# Reading a nanobody interface on an HxlR-type protein

How does a small binder hold a surface that is greasy in one spot and strongly charged in the next? The site here mixes aromatic rings, small nonpolar residues and several arginines. Nonpolar side chains must find the greasy patches, and acidic ones must find the arginines without being buried beside nothing that can answer their charge.

The target is a bacterial HTH hxlR-type domain-containing protein, from a family of DNA-binding transcription regulators. The binder is a nanobody. Structures and binding outcomes alike are computed here, plausible perhaps, but not measured.

Target sequence: MRVSDIAAATCSIARALGAIGDPWTLLILRELFLGQRRFEEFQAQTGMAPYLLSRRLAKLAARDIVARVPYRQRPVRYEYRLTEKGRDLHAVVVALAGWGDRWASGPEGPPLTLIHKACGQETHPVLACSACGKPVEAHDLRARIGPAMQAERRLNRERFRARTRRAARPASPDTTESAPK

Starting nanobody sequence: DVQLVESGGGLVQPGGSLRLSCAYSGSTSGIVLVDWYRQAPGKERELVAGILVDPDLPADSTNYADSVKGRFTISRDSAKNTVYLQMNSLKPEDTAVYYCNAFLGITTSGYDYWGQGTQVTVSS

This is the structural model for those sequences.
Amino acid sequence: MRVSDIAAATCSIARALGAIGDPWTLLILRELFLGQRRFEEFQAQTGMAPYLLSRRLAKLAARDIVARVPYRQRPVRYEYRLTEKGRDLHAVVVALAGWGDRWASGPEGPPLTLIHKACGQETHPVLACSACGKPVEAHDLRARIGPAMQAERRLNRERFRARTRRAARPASPDTTESAPK
Amino acid sequence: DVQLVESGGGLVQPGGSLRLSCAYSGSTSGIVLVDWYRQAPGKERELVAGILVDPDLPADSTNYADSVKGRFTISRDSAKNTVYLQMNSLKPEDTAVYYCNAFLGITTSGYDYWGQGTQVTVSS
């Protein structure tokens, strides 16, 4: 399954992965949330070839996650800023960092300390229920799947079962190219 | 505004060569990338090759689709505001309309521009 196939799915997680679901894009977002704005700094911190970095930034701009704006006029020079839509990815980046700190950190522990500006304390963000404010753990939620996603999932199961049934029969000499698209 | 004019398309036999040109004009100082795309009948438009043209960045970083690596070469002449696609060892599968795309990324709208396209036909 290609990234373009994932981006076309009904699931919101899958659609988000179409926009930000590669390691390089997530590292560019990290730099933006650390306050970096310049192409050279993104390149230094990610090690990306310039064409690939420009292409990732172009995709983020096309999705209105970043804006490329002039910061100097003679000569014109550009920086990248998060849009309001882009700033909403803060929770995703911080959650990913929190998981990485807990389960994938090196021997020196978490490499980055977050300070809450309002209270001044070292902190780590937590999930809370938007309705009641109480903490949310992995088993505190149940999901209700909507009709469009249910239909897609049923179709996917049917297509898989058809492939499995065909593979279990003696092959027809002429029909090996019936694989799903 | 940026205007893109493709040229150099035509009919060629398999194994032949063509060179496409994309001349860009107008407010070009913000252009970061120039890409070549192609669209065969009944297919989606696909990236063929691209080149970094931003004067503030390291020169001439390029990228190619796997299907054209080793056969196609993208290059530029910054004095002429032109990007070239040299296409060698052409195959019938390369038959498509080829489009030039220039990316600026400077606004929430109008962040890229497209040419009108040039037809490449590879047939015996």
């Amino acid at each position: 399954m290609r990234v373009s196939d994932i981006a076309a799915a009904t699931c919101s997680i899958a659609r988000a992965l179409g926009a930000i679901g590669d390691p390089w894009t997530l590292l560019i977002l990290r730099e933006l949330f650390l306050g970096q704005r310049r192409f050279e700094e993104f390149q230094a911190q990610t090690g990306m070839a310039p064409y690939l970095l420009s292409r990732r930034l172009a995709k983020l701009a096309a999705r209105d996650i970043v804006a490329r704006v002039p910061y100097r006029q003679r000569p014109v020079r550009y920086e990248y800023r998060l849009t309001e839509k882009g700033r909403d990815l803060h929770a995703v980046v911080v959650a990913l960092a929190g998981w990485g700190d807990r389960w994938a950190s090196g021997p020196e522990g978490p490499p980055l300390t977050l300070i809450h500006k309002a209270c001044g304390q070292e902190t780590h963000p937590v999930l809370a229920c938007s309705a009641c404010g109480k903490p949310v753990e992995a088993h505190d939620l149940r999901a209700r799947i909507g009709p469009a996603m249910q239909a897609e999932r049923r179709l996917n199961r049917e297509r898989f079962r058809a492939r499995t049934r065909r593979a279990a029969r003696p092959a027809s000499p002429d029909t090996t190219e019936s694989a799903p698209k | 505004d940026v205007q893109l004019v493709e040229s150099g398309g035509g009919l060629v036999q398999p194994g032949g060569s063509l060179r496409l040109s994309c001349a860009y004009s107008g407010s070009t100082s913000g252009i970061v990338l120039v890409d070549w795309y192609r669209q065969a009948p009944g297919k989606e438009r696909e990236l063929v090759a691209g080149i970094l043209v931003d004067p503030d960045l390291p020169a001439d970083s390029t990228n190619y689709a796997d299907s054209v690596k080793g056969r196609f070469t993208i290059s530029r002449d910054s004095a002429k505001n032109t990007v070239y696609l040299q296409m060698n060892s052409l195959k019938p599968e390369d038959t498509a309309v080829y489009y030039c795309n220039a990316f600026l990324g400077i606004t929430t709208s109008g962040y890229d521009y497209w040419g009108q396209g040039t037809q490449v036909t590879v047939s015996s």

In the starting model, the binder's D35 (CDR1) pairs with the target's R55, and D54 (CDR2) with R68. Around them, L33 packs on Y51 and S54, L52 on P50, and L57 on F39. CDR3 adds F103, against A58. This design is the first reference; each mutant is compared with the reference of the moment, and replaces it only if predicted to bind better.

## 1. G30->S + L52->R

If you have a moment, could you check whether G30->S + L52->R gives the target a stronger partner than the reference? No, a far weaker one, by prediction. G30, in CDR1, offers a backbone hydrogen bond to the target's R68, while L52, in CDR2, packs on P50. The mutant has no pose reliable enough to show what replaces these contacts. One plausible reason is that arginine brings a positive charge to a spot where leucine met nonpolar P50, with R55 nearby. The two mutations are not separated, and the reference stays.

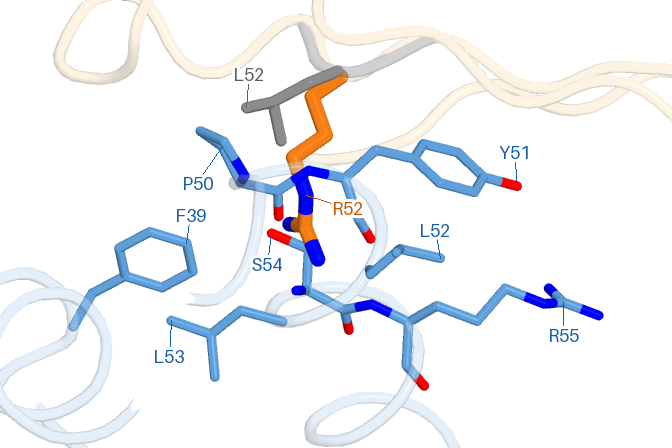
Binder mutation L52->R (old side chain gray, new one orange), laid onto the reference's pose, near the target's P50, Y51, S54 and R55 (blue). The close-ups each come from a single predicted structure, whose polar contacts are dashed; the description keeps to bonds found in a majority of the models.

## 2. D56->S + L57->I

What happens to binding if we go with D56->S + L57->I, both in CDR2? It improves, and by a large margin in the prediction. D56 hardly contacts the target's V76 and R77; S56 packs on V76 and Y78, and its backbone hydrogen-bonds to R77. I57 keeps the packing on F39 that L57 had. The whole pose also shifts: E44 gains a salt bridge with R2, while G30 loses its bond to R68. Perhaps a small, uncharged side chain sits more easily against V76 and Y78 than an acid does, but the pair shares the credit. Both mutations carry forward in the new reference.

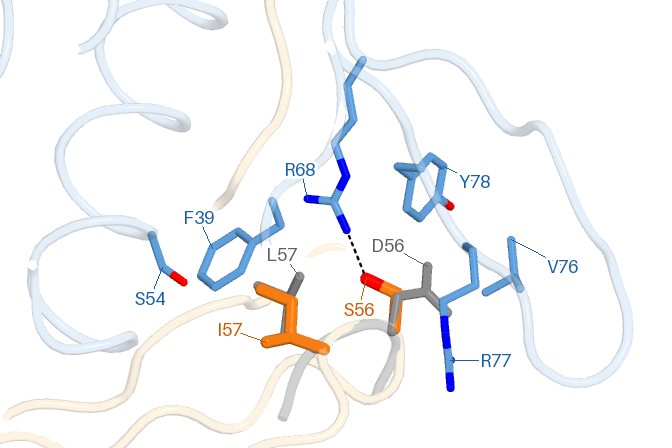
Binder mutations D56->S and L57->I, with the old binder laid onto the new pose, near the target's F39, V76, R77 and Y78.

## 3. G105->F + I106->V + Y111->F

Assuming the G105->F + I106->V + Y111->F mutant were built, would it beat the reference at binding the target? Most likely, yes, the prediction says. All three positions are in CDR3. G105 only grazes A58 and R68, whereas F105 packs on A61 and R68. I106 had marginal contact with A61 and A62, and V106 has none that lasts; residue 111 does not touch the target steadily before or after. The new ring's nonpolar surface is the likeliest source of the gain, though the mutations were not tested apart. All three join the reference.

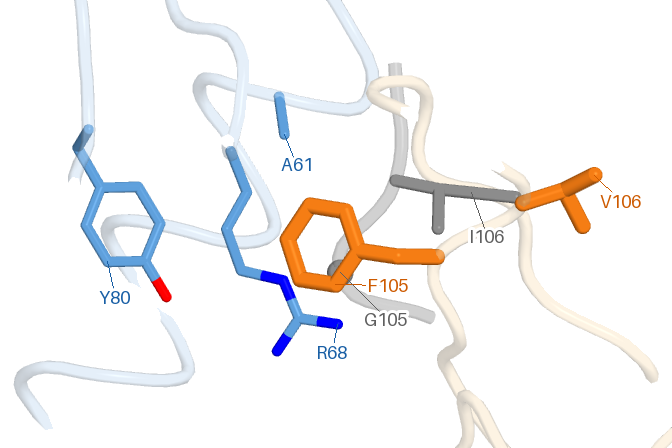
Binder mutations G105->F and I106->V, with the old binder laid onto the new pose, near the target's A61, R68 and Y80.

## 4. L33->T

Would L33->T help or hurt the interaction with the target? Neither, really: predicted binding is about the same. In CDR1, L33 packs on Y51, S54 and R55. T33 still packs on Y51 and R55 and adds a hydrogen bond to R55, but gives up S54. The polar gain may simply offset the smaller nonpolar surface. The reference keeps L33.

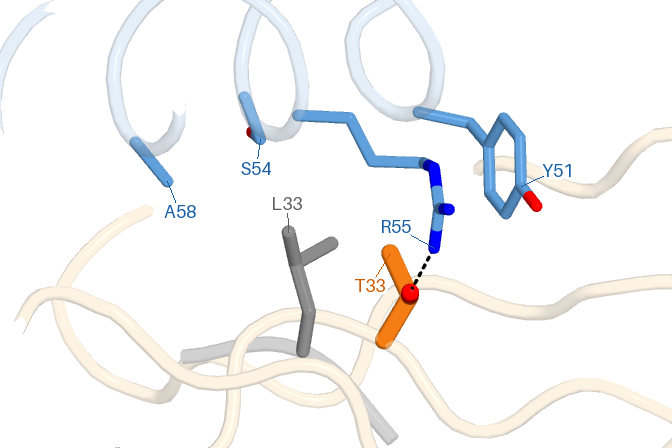
Binder mutation L33->T near the target's Y51, S54 and R55.

## 5. L33->Q + F105->W

Would you kindly tell me whether the L33->Q + F105->W mutant is a gain or a loss for binding? Seemingly a loss, and a large one in the prediction. Q33, in CDR1, keeps its packing on Y51 and R55 and hydrogen-bonds to S54. W105, in CDR3, still packs on A61 and R68 and now reaches Y80 too. On paper the contacts look as rich as before, so they do not explain the drop. Tryptophan's extra bulk is one possible cost, but the two mutations cannot be judged separately. The reference is unchanged.

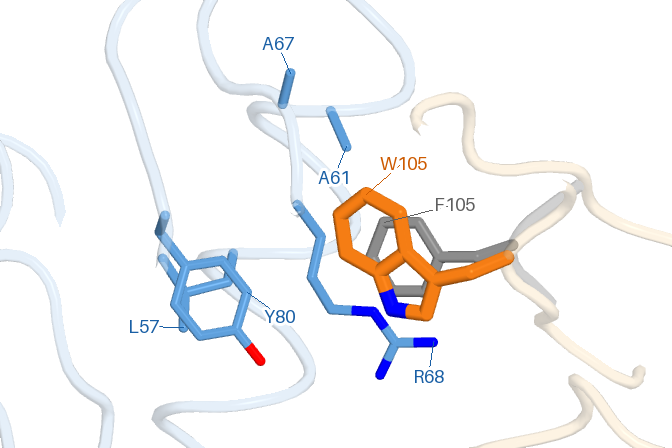
Binder mutation F105->W near the target's A61, R68 and Y80.

## 6. D35->W + G50->M + F105->D

Could you check for me whether D35->W + G50->M + F105->D makes a stronger partner than the reference? No, a far weaker one, as modelled. In the reference, D35 (CDR1) hydrogen-bonds to Y51 and forms a salt bridge with R55; G50 (CDR2) scarcely meets Y51; F105 (CDR3) packs on A61 and R68. The mutant's pose is too uncertain to read new contacts from. Tryptophan has no negative charge to offer R55, which probably matters, though three changes at once leave the blame shared. The reference stays.

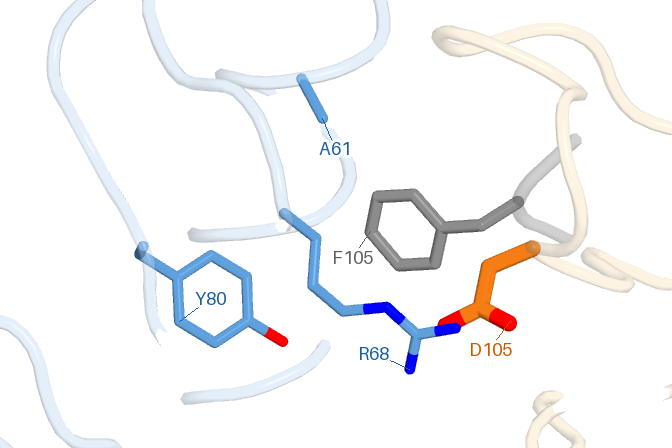
Binder mutation F105->D, laid onto the reference's pose, near the target's A61, R68 and Y80.

## 7. D35->H + L52->F

And what happens if we go with D35->H + L52->F? Binding gets much weaker, according to the prediction. The starting contacts are D35's salt bridge with R55 and hydrogen bond to Y51, and L52's packing on P50 from CDR2. Again no dependable pose emerges. Histidine cannot supply the negative charge that faces R55, a likely cost, but F52 arrives at the same time and may contribute. Neither mutation is kept.

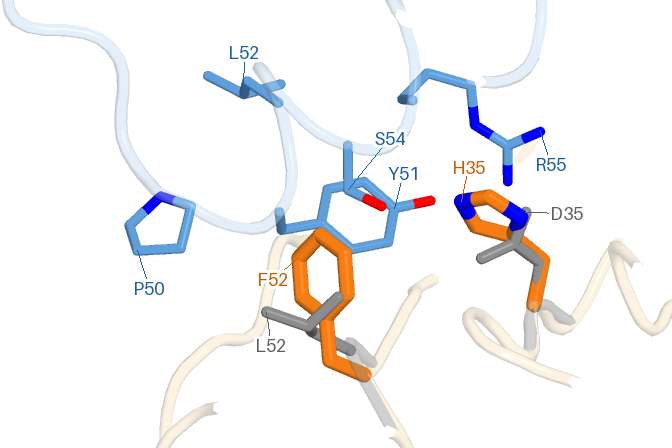
Binder mutations D35->H and L52->F, laid onto the reference's pose, near the target's P50, Y51, S54 and R55.

## 8. F103->I

Suppose the F103->I mutant were built: would it beat the reference? Most likely, yes, by prediction. F103, in CDR3, packs on A58 and A62, and I103 makes only slight contact with R55 and A58. Yet its neighbor F105 gains packing on L57, A58 and A67. A smaller side chain at 103 may leave F105 more room on this nonpolar patch, so a residue can help by giving contact away. As the only change, F103->I earns the credit, and I103 enters the reference.

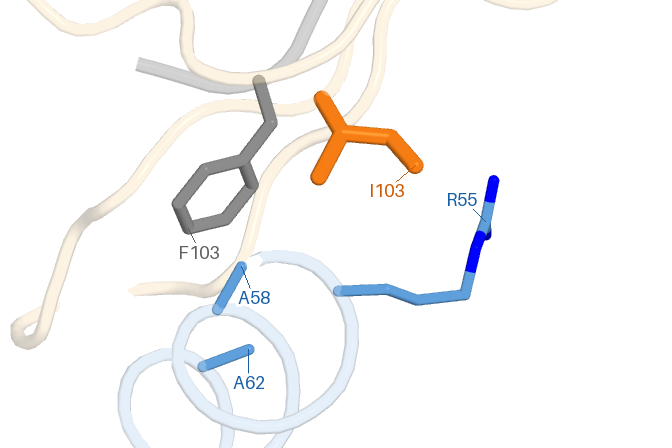
Binder mutation F103->I near the target's R55, A58 and A62.

## 9. L52->F

Would L52->F, on its own, help or hurt? Hurt, and badly, the model predicts. This CDR2 leucine packs on P50; F52 packs on P50 and also on F39 and S54. Meanwhile, CDR3 loses F105's packing on A67 and V106's backbone hydrogen bond with A62. The larger ring may fit only by disturbing contacts elsewhere, which would explain why more local packing does not pay. L52 remains in the reference.

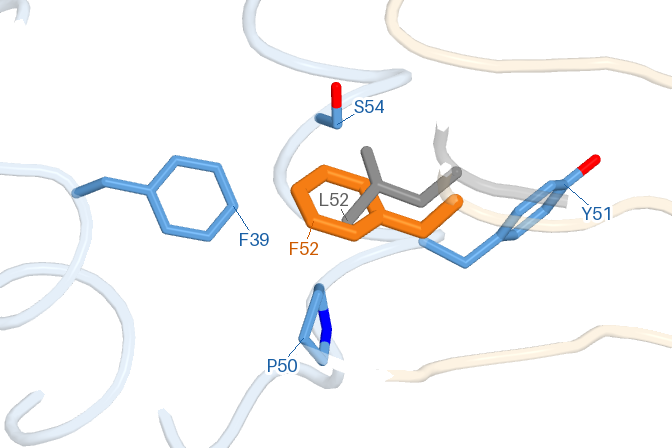
Binder mutation L52->F near the target's F39, P50, Y51 and S54.

## 10. G50->E + S56->T

In your view, is the G50->E + S56->T mutant a gain or a loss for binding? Seemingly a loss, in the prediction. Both sites are in CDR2. G50 has only marginal contact with Y51, whereas E50 packs on it and forms a salt bridge with R55. T56 keeps Y78 but loses V76 and the backbone bond to R77, and D35 drops its hydrogen bond to Y51. Since D35 already answers R55's charge, a second acid there may be redundant. Which mutation costs more is unknown, and the reference holds.

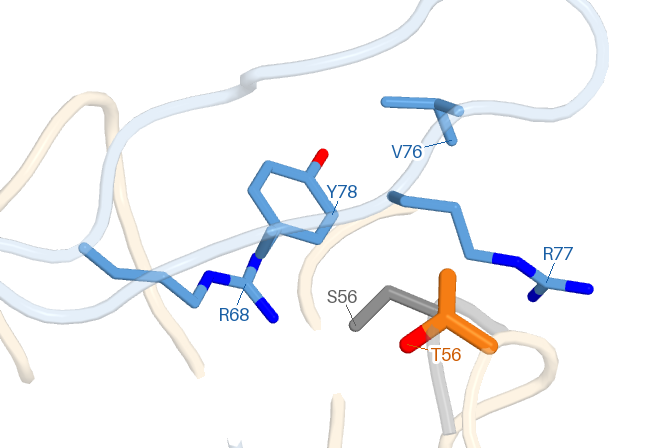
Binder mutation S56->T near the target's V76, R77 and Y78.

## 11. L33->Y

Does L33->Y give the target a stronger partner than the reference? No, a far weaker one, by prediction. Y33, in CDR1, still packs on Y51 and R55 but loses S54, and in CDR3 F105 loses L57, A67 and Y80. T33 also lost S54 at no predicted cost, so that contact is unlikely to be the cause. Tyrosine's size is the better suspect. L33 stays.

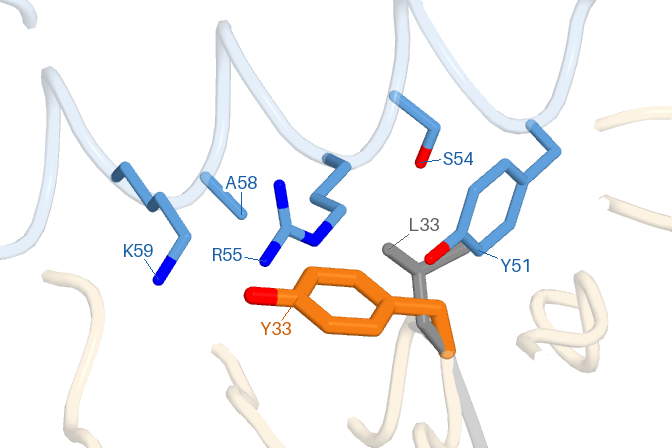
Binder mutation L33->Y near the target's Y51, S54 and R55.

## 12. G30->Q + F105->Y + T107->I

What happens to binding with G30->Q + F105->Y + T107->I? It gets weaker, the prediction says. Q30, in CDR1, goes from no steady contact to a light touch on R68. In CDR3, Y105 keeps most of F105's packing but loses A67, I107 only grazes A62, and V106 loses its backbone bond with A62. The hydroxyl that tyrosine adds may sit poorly in a largely nonpolar patch, but the three mutations remain entangled. None is adopted.

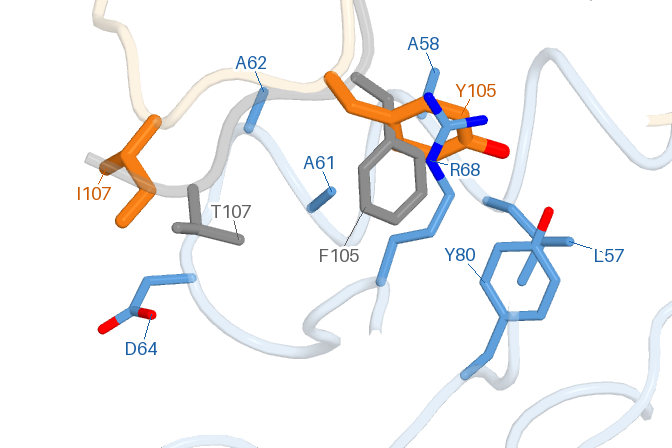
Binder mutations F105->Y and T107->I near the target's L57, A58, A61, A62 and R68.

## 13. L33->I + G110->K

Were the L33->I + G110->K mutant built, would it outdo the reference? Probably not; they'd be about even, as predicted. I33 packs on the same Y51, S54 and R55 as L33 does in CDR1. In CDR3, neither G110 nor K110 has steady contact with the target, though nearby F111 now packs on the target's K59. Leucine and isoleucine are similar in size and polarity, which fits the level result. The reference is unchanged.

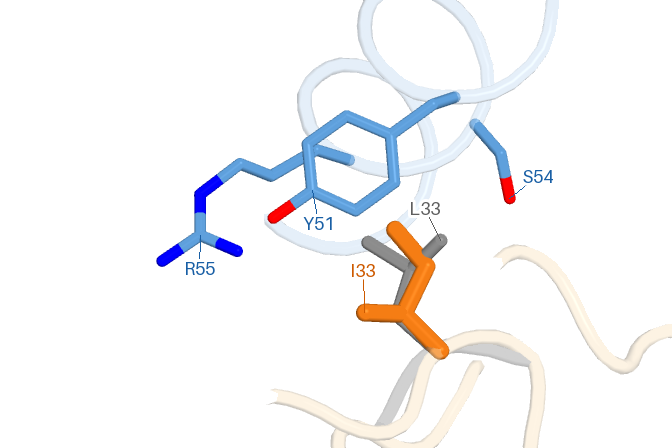
Binder mutation L33->I, from the mutant that also carries G110->K, near the target's Y51, S54 and R55.

## 14. L33->I

Would L33->I alone help or hurt? Neither, really; predicted binding is about the same. I33 again packs on Y51, S54 and R55, just as L33 does. Beside the previous mutant, this suggests that K110 brought no noticeable benefit or harm. The near-identical nonpolar character of the two side chains is reason enough for a tie, and L33 is retained.

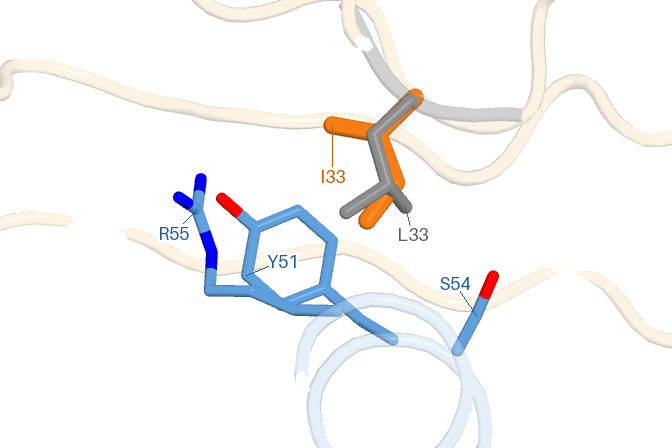
Binder mutation L33->I as a single change, near the target's Y51, S54 and R55.

## 15. L52->F + L104->V + F105->L

Is the L52->F + L104->V + F105->L mutant a gain or a loss, would you say? Seemingly a loss, and a large one, by prediction. F52, in CDR2, packs on F39, P50, Y51 and S54. In CDR3, V104 loses even the faint touch L104 had on A58, and L105 keeps A58 and R68 but gives up L57, A61, A67 and Y80. F52 alone was already predicted to be very costly, so it probably accounts for much of this; the shares of the other two are unknown. The reference stands.

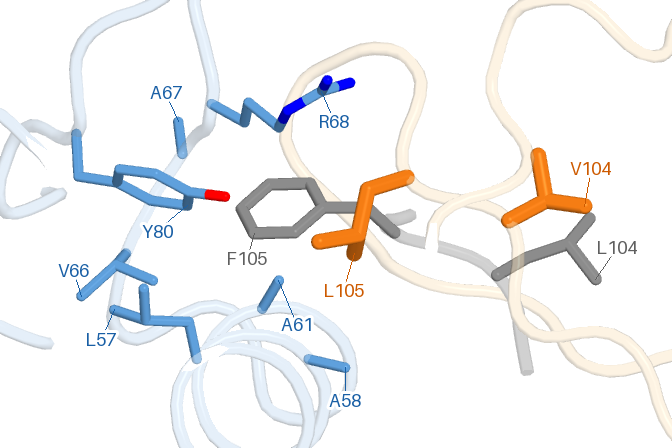
Binder mutations F105->L and L104->V near the target's L57, A58, A61, A67, R68 and Y80.

## The best design

The best design is the F103->I mutant, which also carries D56->S, L57->I, G105->F, I106->V and Y111->F. It is predicted to bind far better than the starting nanobody.

Final nanobody sequence: DVQLVESGGGLVQPGGSLRLSCAYSGSTSGIVLVDWYRQAPGKERELVAGILVDPSIPADSTNYADSVKGRFTISRDSAKNTVYLQMNSLKPEDTAVYYCNAILFVTTSGFDYWGQGTQVTVSS

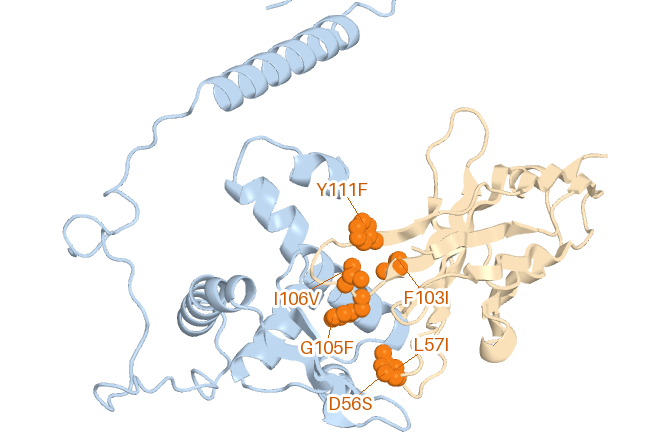
The whole final complex, with the target in pale blue, the binder in pale orange, and the side chains that differ from the start as orange spheres.

## What this target wants from a binder

The predictions favor a binder that matches each patch in kind. Facing R55 and Y51, they favor an acid at 35: both mutants that lost D35 fared far worse, though each carried other changes. D54, never varied, pairs with R68 in the final model.

Position 52 wants leucine against P50. Phenylalanine alone was heavily penalized there, and arginine did badly in company. Position 33 tolerates leucine, isoleucine or threonine, but not tyrosine, so moderate size seems to matter more than polarity.

At 56, a small serine beside V76, R77 and Y78 looks better than an acid, with isoleucine at 57 on F39; those two were only tested together. In CDR3, phenylalanine at 105 covers the nonpolar patch of L57, A58, A61 and A67 and also packs on R68 and Y80. Tryptophan, tyrosine, leucine and aspartate there all came with losses, but always alongside other mutations, so that preference is likely rather than isolated. A smaller isoleucine at 103 supports it.

What to avoid, then, is bulk at 33 or 52, and probably the loss of the acid at 35. Nor should contacts simply be counted: several mutants gained some and were still predicted to bind worse.